Mutations in a minibinder against an iridescent virus protein

The target is the putative poly [ADP-ribose] polymerase-like 100L of Invertebrate iridescent virus 6.

Target sequence: MDNLKEEETNEINYIIDQLQKLNKKFKIYTVQRFKEEEPFNKYISESVSKKTRLLIHGTRCSSVIPILQTGLKIRPSTSVHFSGKVYGEGNYFSEHVQKSLNYTGWDNDQILLIYEVHVGNEYIYEGWYNGDRGIKLNYNELLQNGYNSTYVKAGNGLQNSEIISYNEDQSKIKYIIHITK

Starting binder sequence: MKKLSKFERQLDKFLSQGPKDIKILYEPLIEDENGKIKQDKPLPLTIKQADEYDEMLEQGYSPDEIIEKIFNQ

Folding the sequences together gives this model.
Amino acid sequence: MDNLKEEETNEINYIIDQLQKLNKKFKIYTVQRFKEEEPFNKYISESVSKKTRLLIHGTRCSSVIPILQTGLKIRPSTSVHFSGKVYGEGNYFSEHVQKSLNYTGWDNDQILLIYEVHVGNEYIYEGWYNGDRGIKLNYNELLQNGYNSTYVKAGNGLQNSEIISYNEDQSKIKYIIHITK
Amino acid sequence: MKKLSKFERQLDKFLSQGPKDIKILYEPLIEDENGKIKQDKPLPLTIKQADEYDEMLEQGYSPDEIIEKIFNQ
Repeated sequence: MDNLKEEETNEINYIIDQLQKLNKKFKIYTVQRFKEEEPFNKYISESVSKKTRLLIHGTRCSSVIPILQTGLKIRPSTSVHFSGKVYGEGNYFSEHVQKSLNYTGWDNDQILLIYEVHVGNEYIYEGWYNGDRGIKLNYNELLQNGYNSTYVKAGNGLQNSEIISYNEDQSKIKYIIHITK
Repeated sequence: MKKLSKFERQLDKFLSQGPKDIKILYEPLIEDENGKIKQDKPLPLTIKQADEYDEMLEQGYSPDEIIEKIFNQ
């Protein structure tokens, strides 16, 4: 067993532990979208930092099949208003189950999609209140300054951290967690 | 008998169409002696078979007994 498989096992176990602490009943499916594999591997191979994390994307039940068919798209916004645009146009992830549940809606079935995300060299956003003017939070400027993703720290009005990737090739789906209660 | 949830029916319908670009496997969860939930080996089960797997686990059957029943039907 190599260290990458052990690290992934630890990450998914952390998510499972959070679900247990919230007293949730759930099922896990492993998922592979073959179309994501080569672009994901190519993106990582061309990046200086190889760092990846398992991160959570909570979604409505009705969104799952479209995502499986077409991938997780960075949308210019034809959907509901949400804070997911504040830190640039990208795919937004959480490291916490509780926050991710905010995006699942009120259906009896709650769905968490678990992605392997190339976070690479992370831009740590401390917030405006701490004098952080930041790099202009978009892909081109972040990349020009050697960053691959944004980590938004909790605090300064934000209850939980957020992670933003700006290229669809930075992530691939790994699991579906179906919360049944 | 237990019926599939809305999500399970949607996923089952999607998989029955034979999507060639996607592989989905059920991952059983086991409880260790400390009560901690852990992953077990992923299995190529249909959605209905995954529900049967979980029901048999709750009834006290071992994973080996369940696999034998599902694949020897």

All structures and binding outcomes here are predictions, not measurements.

1. Glu8His/Ile22Tyr/Glu27Leu/Gln39Phe is predicted to be neutral, leaving the starting design as the incumbent. Binder Tyr22 adds hydrogen bonds to target Arg33 and the backbone of Leu68 and Gln69, while Leu27 and Phe39 extend the binder's hydrophobic packing. Possibly offsetting this, binder position 8 trades its salt bridge with target Lys27 for a hydrogen bond to His178, and binder Phe7 loses some contacts.

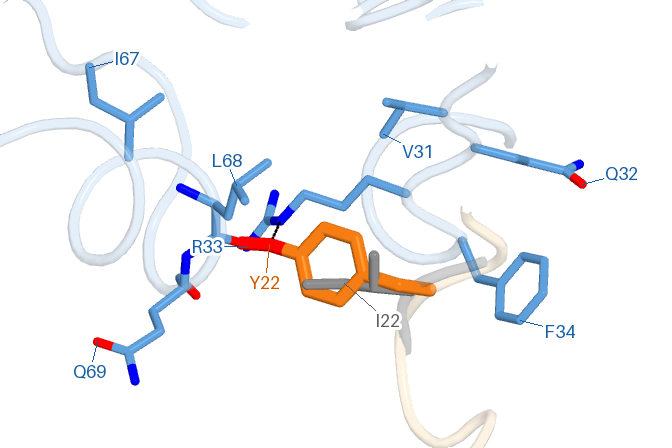
Ile22Tyr near target Arg33, Leu68 and Gln69, with the old side chain gray, the new one orange and target residues blue. Only one of the repeated predictions is pictured each time, with dashes for its possible hydrogen bonds; some don't hold up in repeat predictions, and the text doesn't count them.

2. Gln10Met/Tyr26Arg/Glu27Leu/Ile47Phe ranks about level with the incumbent. Binder Met10 rests against target Cys61 and Ile65, which glutamine only grazed, and binder Leu27 reaches target Tyr175. However, binder Arg26 gives up target Tyr29 and puts a positive charge beside target Lys27, which may cancel any benefit.

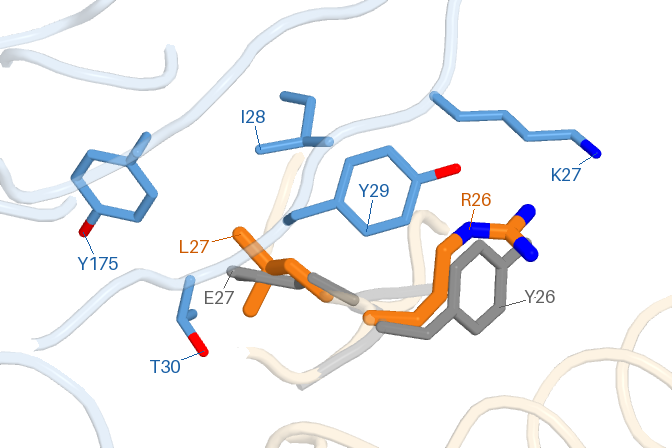
Glu27Leu and Tyr26Arg with target Lys27, Ile28, Tyr29 and Tyr175.

3. Phe14Leu/Leu29Phe brings no appreciable predicted change. Binder Phe29 gains target Ile12 and Ile16 while leaving Phe26. The binder's smaller Leu14 only brushes target Ile65 and Leu68, where phenylalanine covered both and Gln69, so packing seems merely redistributed.

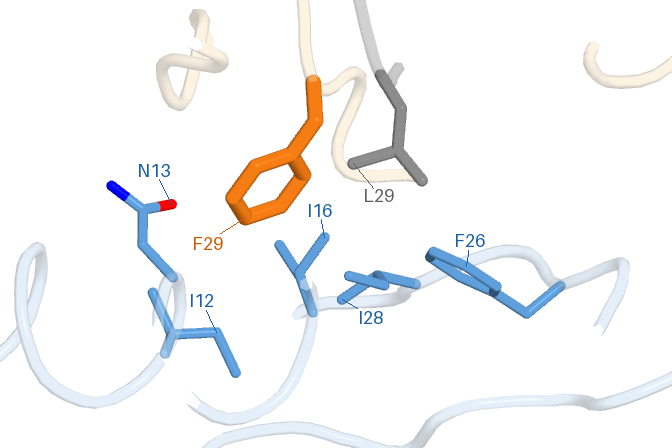
Leu29Phe with target Ile12, Ile16, Phe26 and Ile28.

4. Phe14Leu/Tyr26Arg/Glu27Leu/Ile47Leu is predicted to be neutral. Here binder Leu14 retains target Leu68 and Gln69, and the other new leucines keep their predecessors' partners. Binder Arg26 again sits near the like charge of target Lys27 but preserves contact with Tyr29.

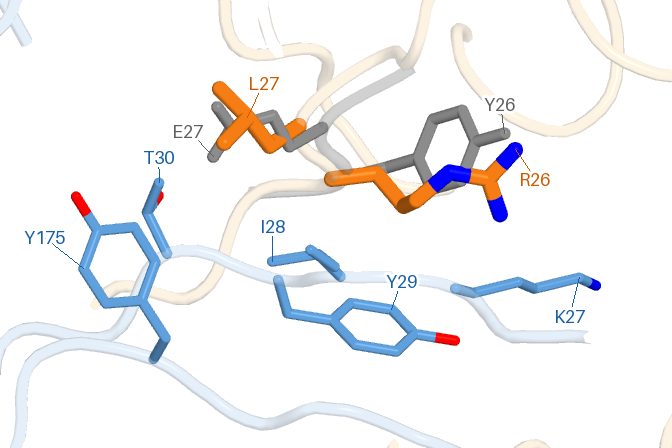
Glu27Leu and Tyr26Arg beside target Lys27, Ile28, Tyr29 and Thr30.

5. Ser5Leu/Lys23Leu ranks lower and is discarded. Binder Leu5 packs against target Asp109, His178 and Thr180 but lacks the hydroxyl that bonded to Asp109. Binder Leu23 keeps its backbone pairing with target Gln32 yet loses Phe34, and the salt bridge from binder Glu8 to target Lys27 disappears. Either mutation could be responsible.

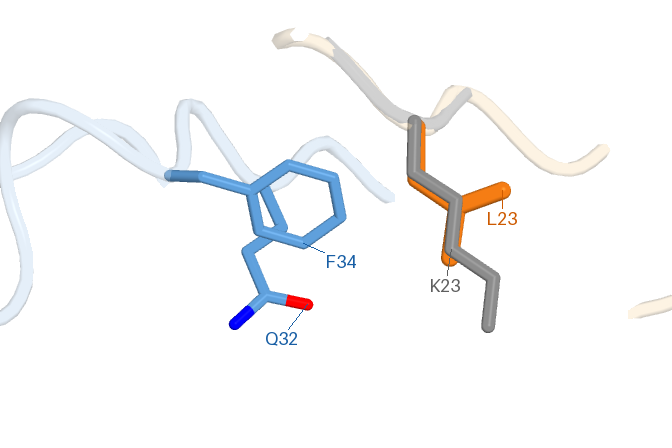
Lys23Leu with target Gln32 and Phe34.

6. The Asp21Glu/Tyr26Met variant is expected to be a weaker binder. Although still acidic, the longer Glu21 in the binder's loop forms no salt bridge with target Lys35, suggesting that geometry matters for this pair. Binder Met26 keeps target Tyr29 but loses Lys27. The two effects are not separated.

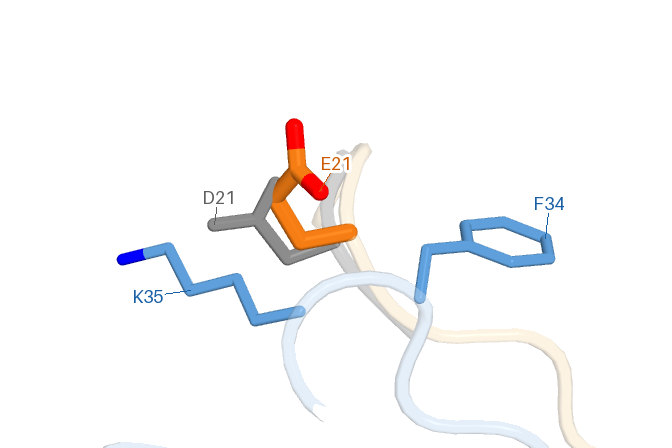
Asp21Glu with target Phe34 and Lys35.

7. Phe7Glu/Ile22Tyr comes out behind in the prediction. Phe7, in the binder's first helix, lies against target Cys61, Val64, Asp109, Ile111, Ile176 and His178, of which glutamate retains only Cys61. Binder Tyr22 makes hydrogen bonds much as in round 1, so the likelier cause is replacing an aromatic ring with a charge in a largely hydrophobic site.

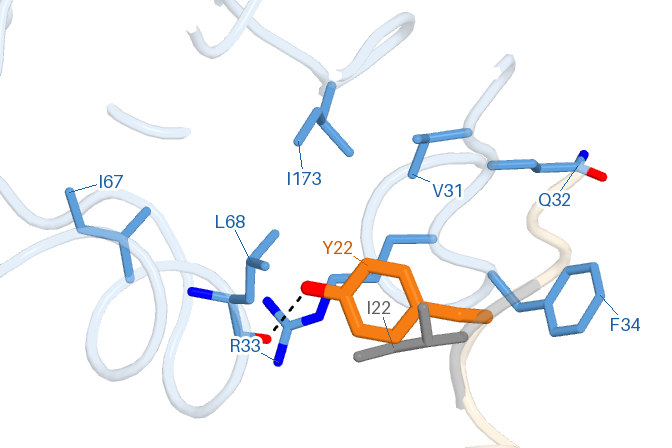
Ile22Tyr with target Val31, Arg33 and Leu68.

8. Ile67Glu gives a predicted gain over the starting design and becomes the incumbent. This position, in the binder's third helix, has no persistent contact with the target before or after mutation, so the contacts do not explain the result.

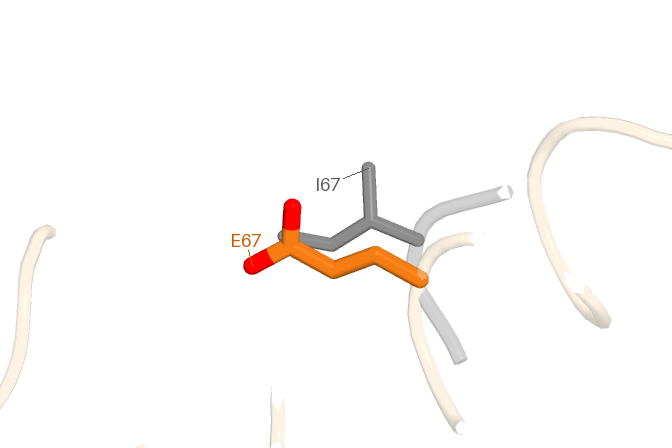
Ile67Glu, with no target residue near enough to draw.

9. Ser5Thr/Leu25Asp/Ile37Leu/Ala50Ile ranks higher, and all four mutations are carried forward. Ile50, in the binder's second helix, reaches target Tyr29 as alanine did not. Binder Phe7 and Leu11 also meet that tyrosine, while binder Ile47 leaves it. Binder Leu37 shifts from target Ile16 to Phe26, retaining Gln20. Binder Thr5 keeps the hydrogen bond to target Asp109 and adds packing against His178, and binder Asp25 maintains backbone pairing with target Thr30. Better hydrophobic fit around the target's aromatic rings is a plausible explanation.

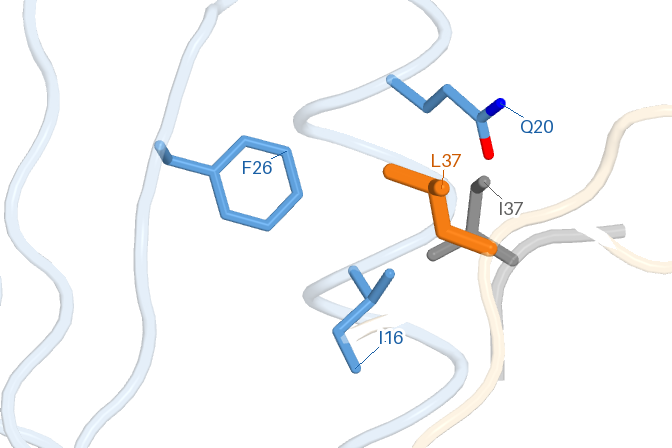
Ile37Leu with target Ile16, Gln20 and Phe26.

10. Lys6Arg/Asp21Phe leaves the ranking essentially unchanged. Binder Arg6 preserves lysine's salt bridge with target Asp107. Binder Phe21 forfeits the salt bridge with target Lys35 but still packs against it and also reaches Gln69, which may compensate.

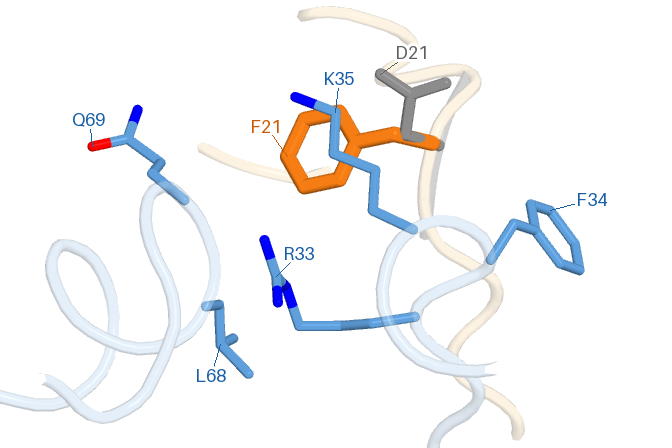
Asp21Phe with target Phe34, Lys35 and Gln69.

11. Gln10Met/Phe14Tyr/Lys23Val/Glu27Phe comes out about even in the prediction. Binder Met10 settles against target Cys61 and Ser62, binder Val23 and Phe27 add target Phe34 and Tyr175 respectively, and binder Tyr14 keeps phenylalanine's partners. Meanwhile, binder Gly35 and Leu37 lose their backbone hydrogen bonds to target Gln20, perhaps offsetting the extra packing.

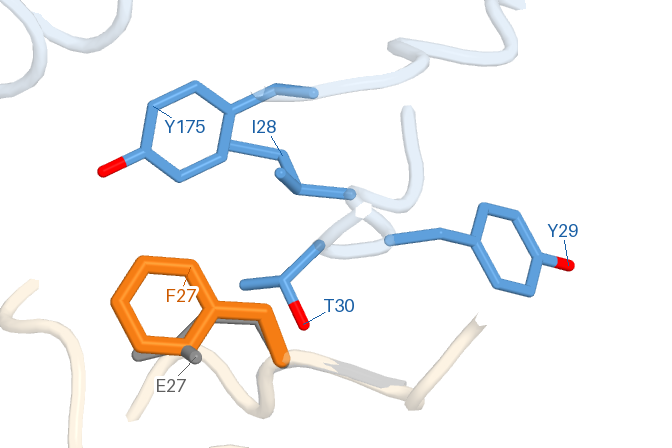
Glu27Phe with target Ile28, Thr30 and Tyr175.

12. Thr5Ser/Gln10Met/Asp25Leu/Gln39Ile yields neither a predicted gain nor a loss. Binder Ile39 exchanges target Ile16 for Thr9 and Ile12, with a backbone hydrogen bond to Asn13, and binder Met10 meets target Cys61 and Ile65. Against this, binder Ser5, Phe7 and Ile22 lack the incumbent's packing with target His178, Tyr29 and Arg33, respectively.

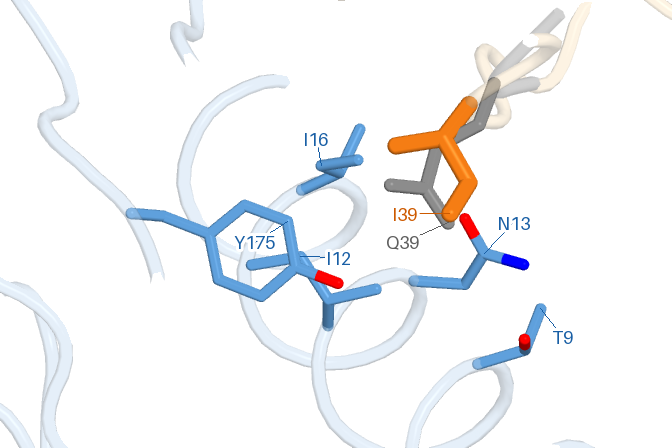
Gln39Ile with target Thr9, Ile12, Asn13 and Ile16.

13. Thr5Ser/Asp25Leu, which reverses half of round 9, is predicted to be neutral, and the incumbent stands. Binder Ser5 only skims target Asp109 and His178, while binder position 25 pairs with target Thr30 through the backbone with either side chain. The gain in round 9 therefore probably comes from Ile37Leu, Ala50Ile or both.

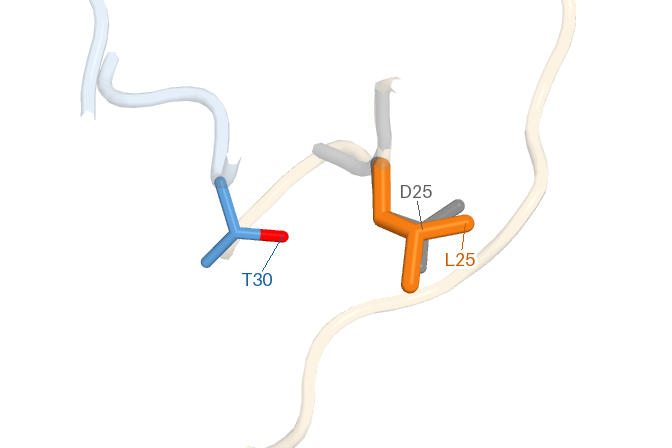
Asp25Leu with target Thr30.

14. Gln10Met/Glu27Met comes out ahead in the prediction and is adopted. Binder Met10 packs against target Cys61 and Ser62. Binder Met27 keeps the backbone bond to target Ile28 and the packing with Ile28 and Thr30, and adds Tyr175. Flexible nonpolar chains may suit both sites, but Gln10Met and the Tyr175 contact also occur in neutral rounds, so neither mutation can be credited alone.

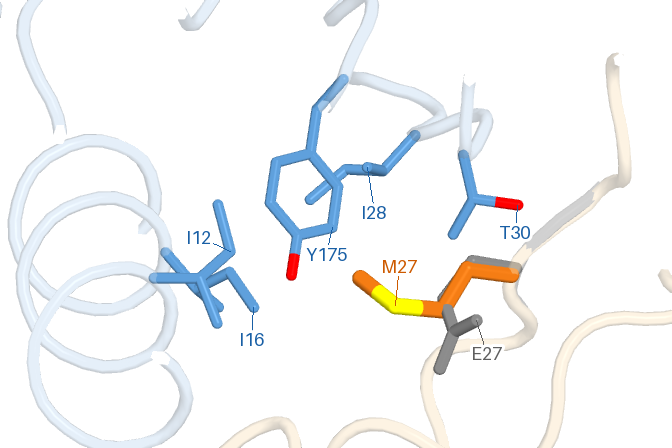
Glu27Met with target Ile28, Thr30 and Tyr175.

The best design overall carries Ser5Thr/Gln10Met/Leu25Asp/Glu27Met/Ile37Leu/Ala50Ile/Ile67Glu. It ranks far higher than the starting design, and its interface is predicted with confidence.

Final binder sequence: MKKLTKFERMLDKFLSQGPKDIKIDYMPLIEDENGKLKQDKPLPLTIKQIDEYDEMLEQGYSPDEIEEKIFNQ

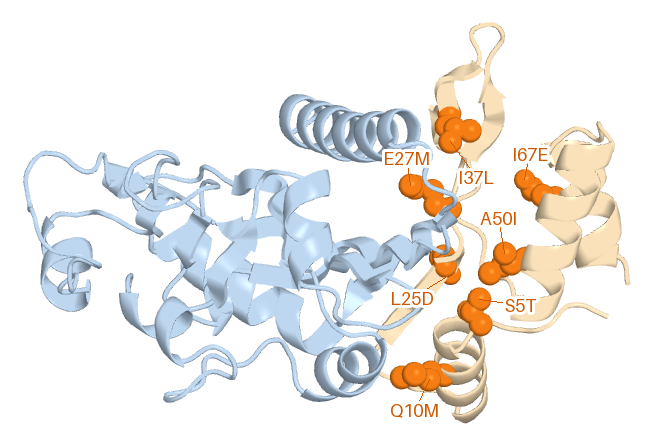
The final complex, with the target pale blue, the binder pale orange and side chains that differ from the start as orange spheres.

The predictions favor a binder whose backbone at positions 21, 23, 25 and 27 pairs with target Phe34, Gln32, Thr30 and Ile28, flanked by hydrophobic packing. On the binder's first helix, they favor aromatic Phe7 against target Val64, Ile111 and Ile176, and phenylalanine at 14 near target Leu68, where tyrosine and leucine appear tolerated. Binder Ile50 on target Tyr29 and binder Leu37 on target Phe26 are favored in combination, as are methionines at binder positions 10 and 27.

Among polar binder residues, the preferred designs keep serine or threonine at 5, a positive charge at 6 facing target Asp107, aspartate at 21 facing target Lys35, and glutamate at 67 away from the interface. Mutations to avoid, though each was tested only in combination, are Phe7Glu, Ser5Leu/Lys23Leu and Asp21Glu/Tyr26Met. Extra packing often brings no predicted benefit when existing contacts are lost along with it.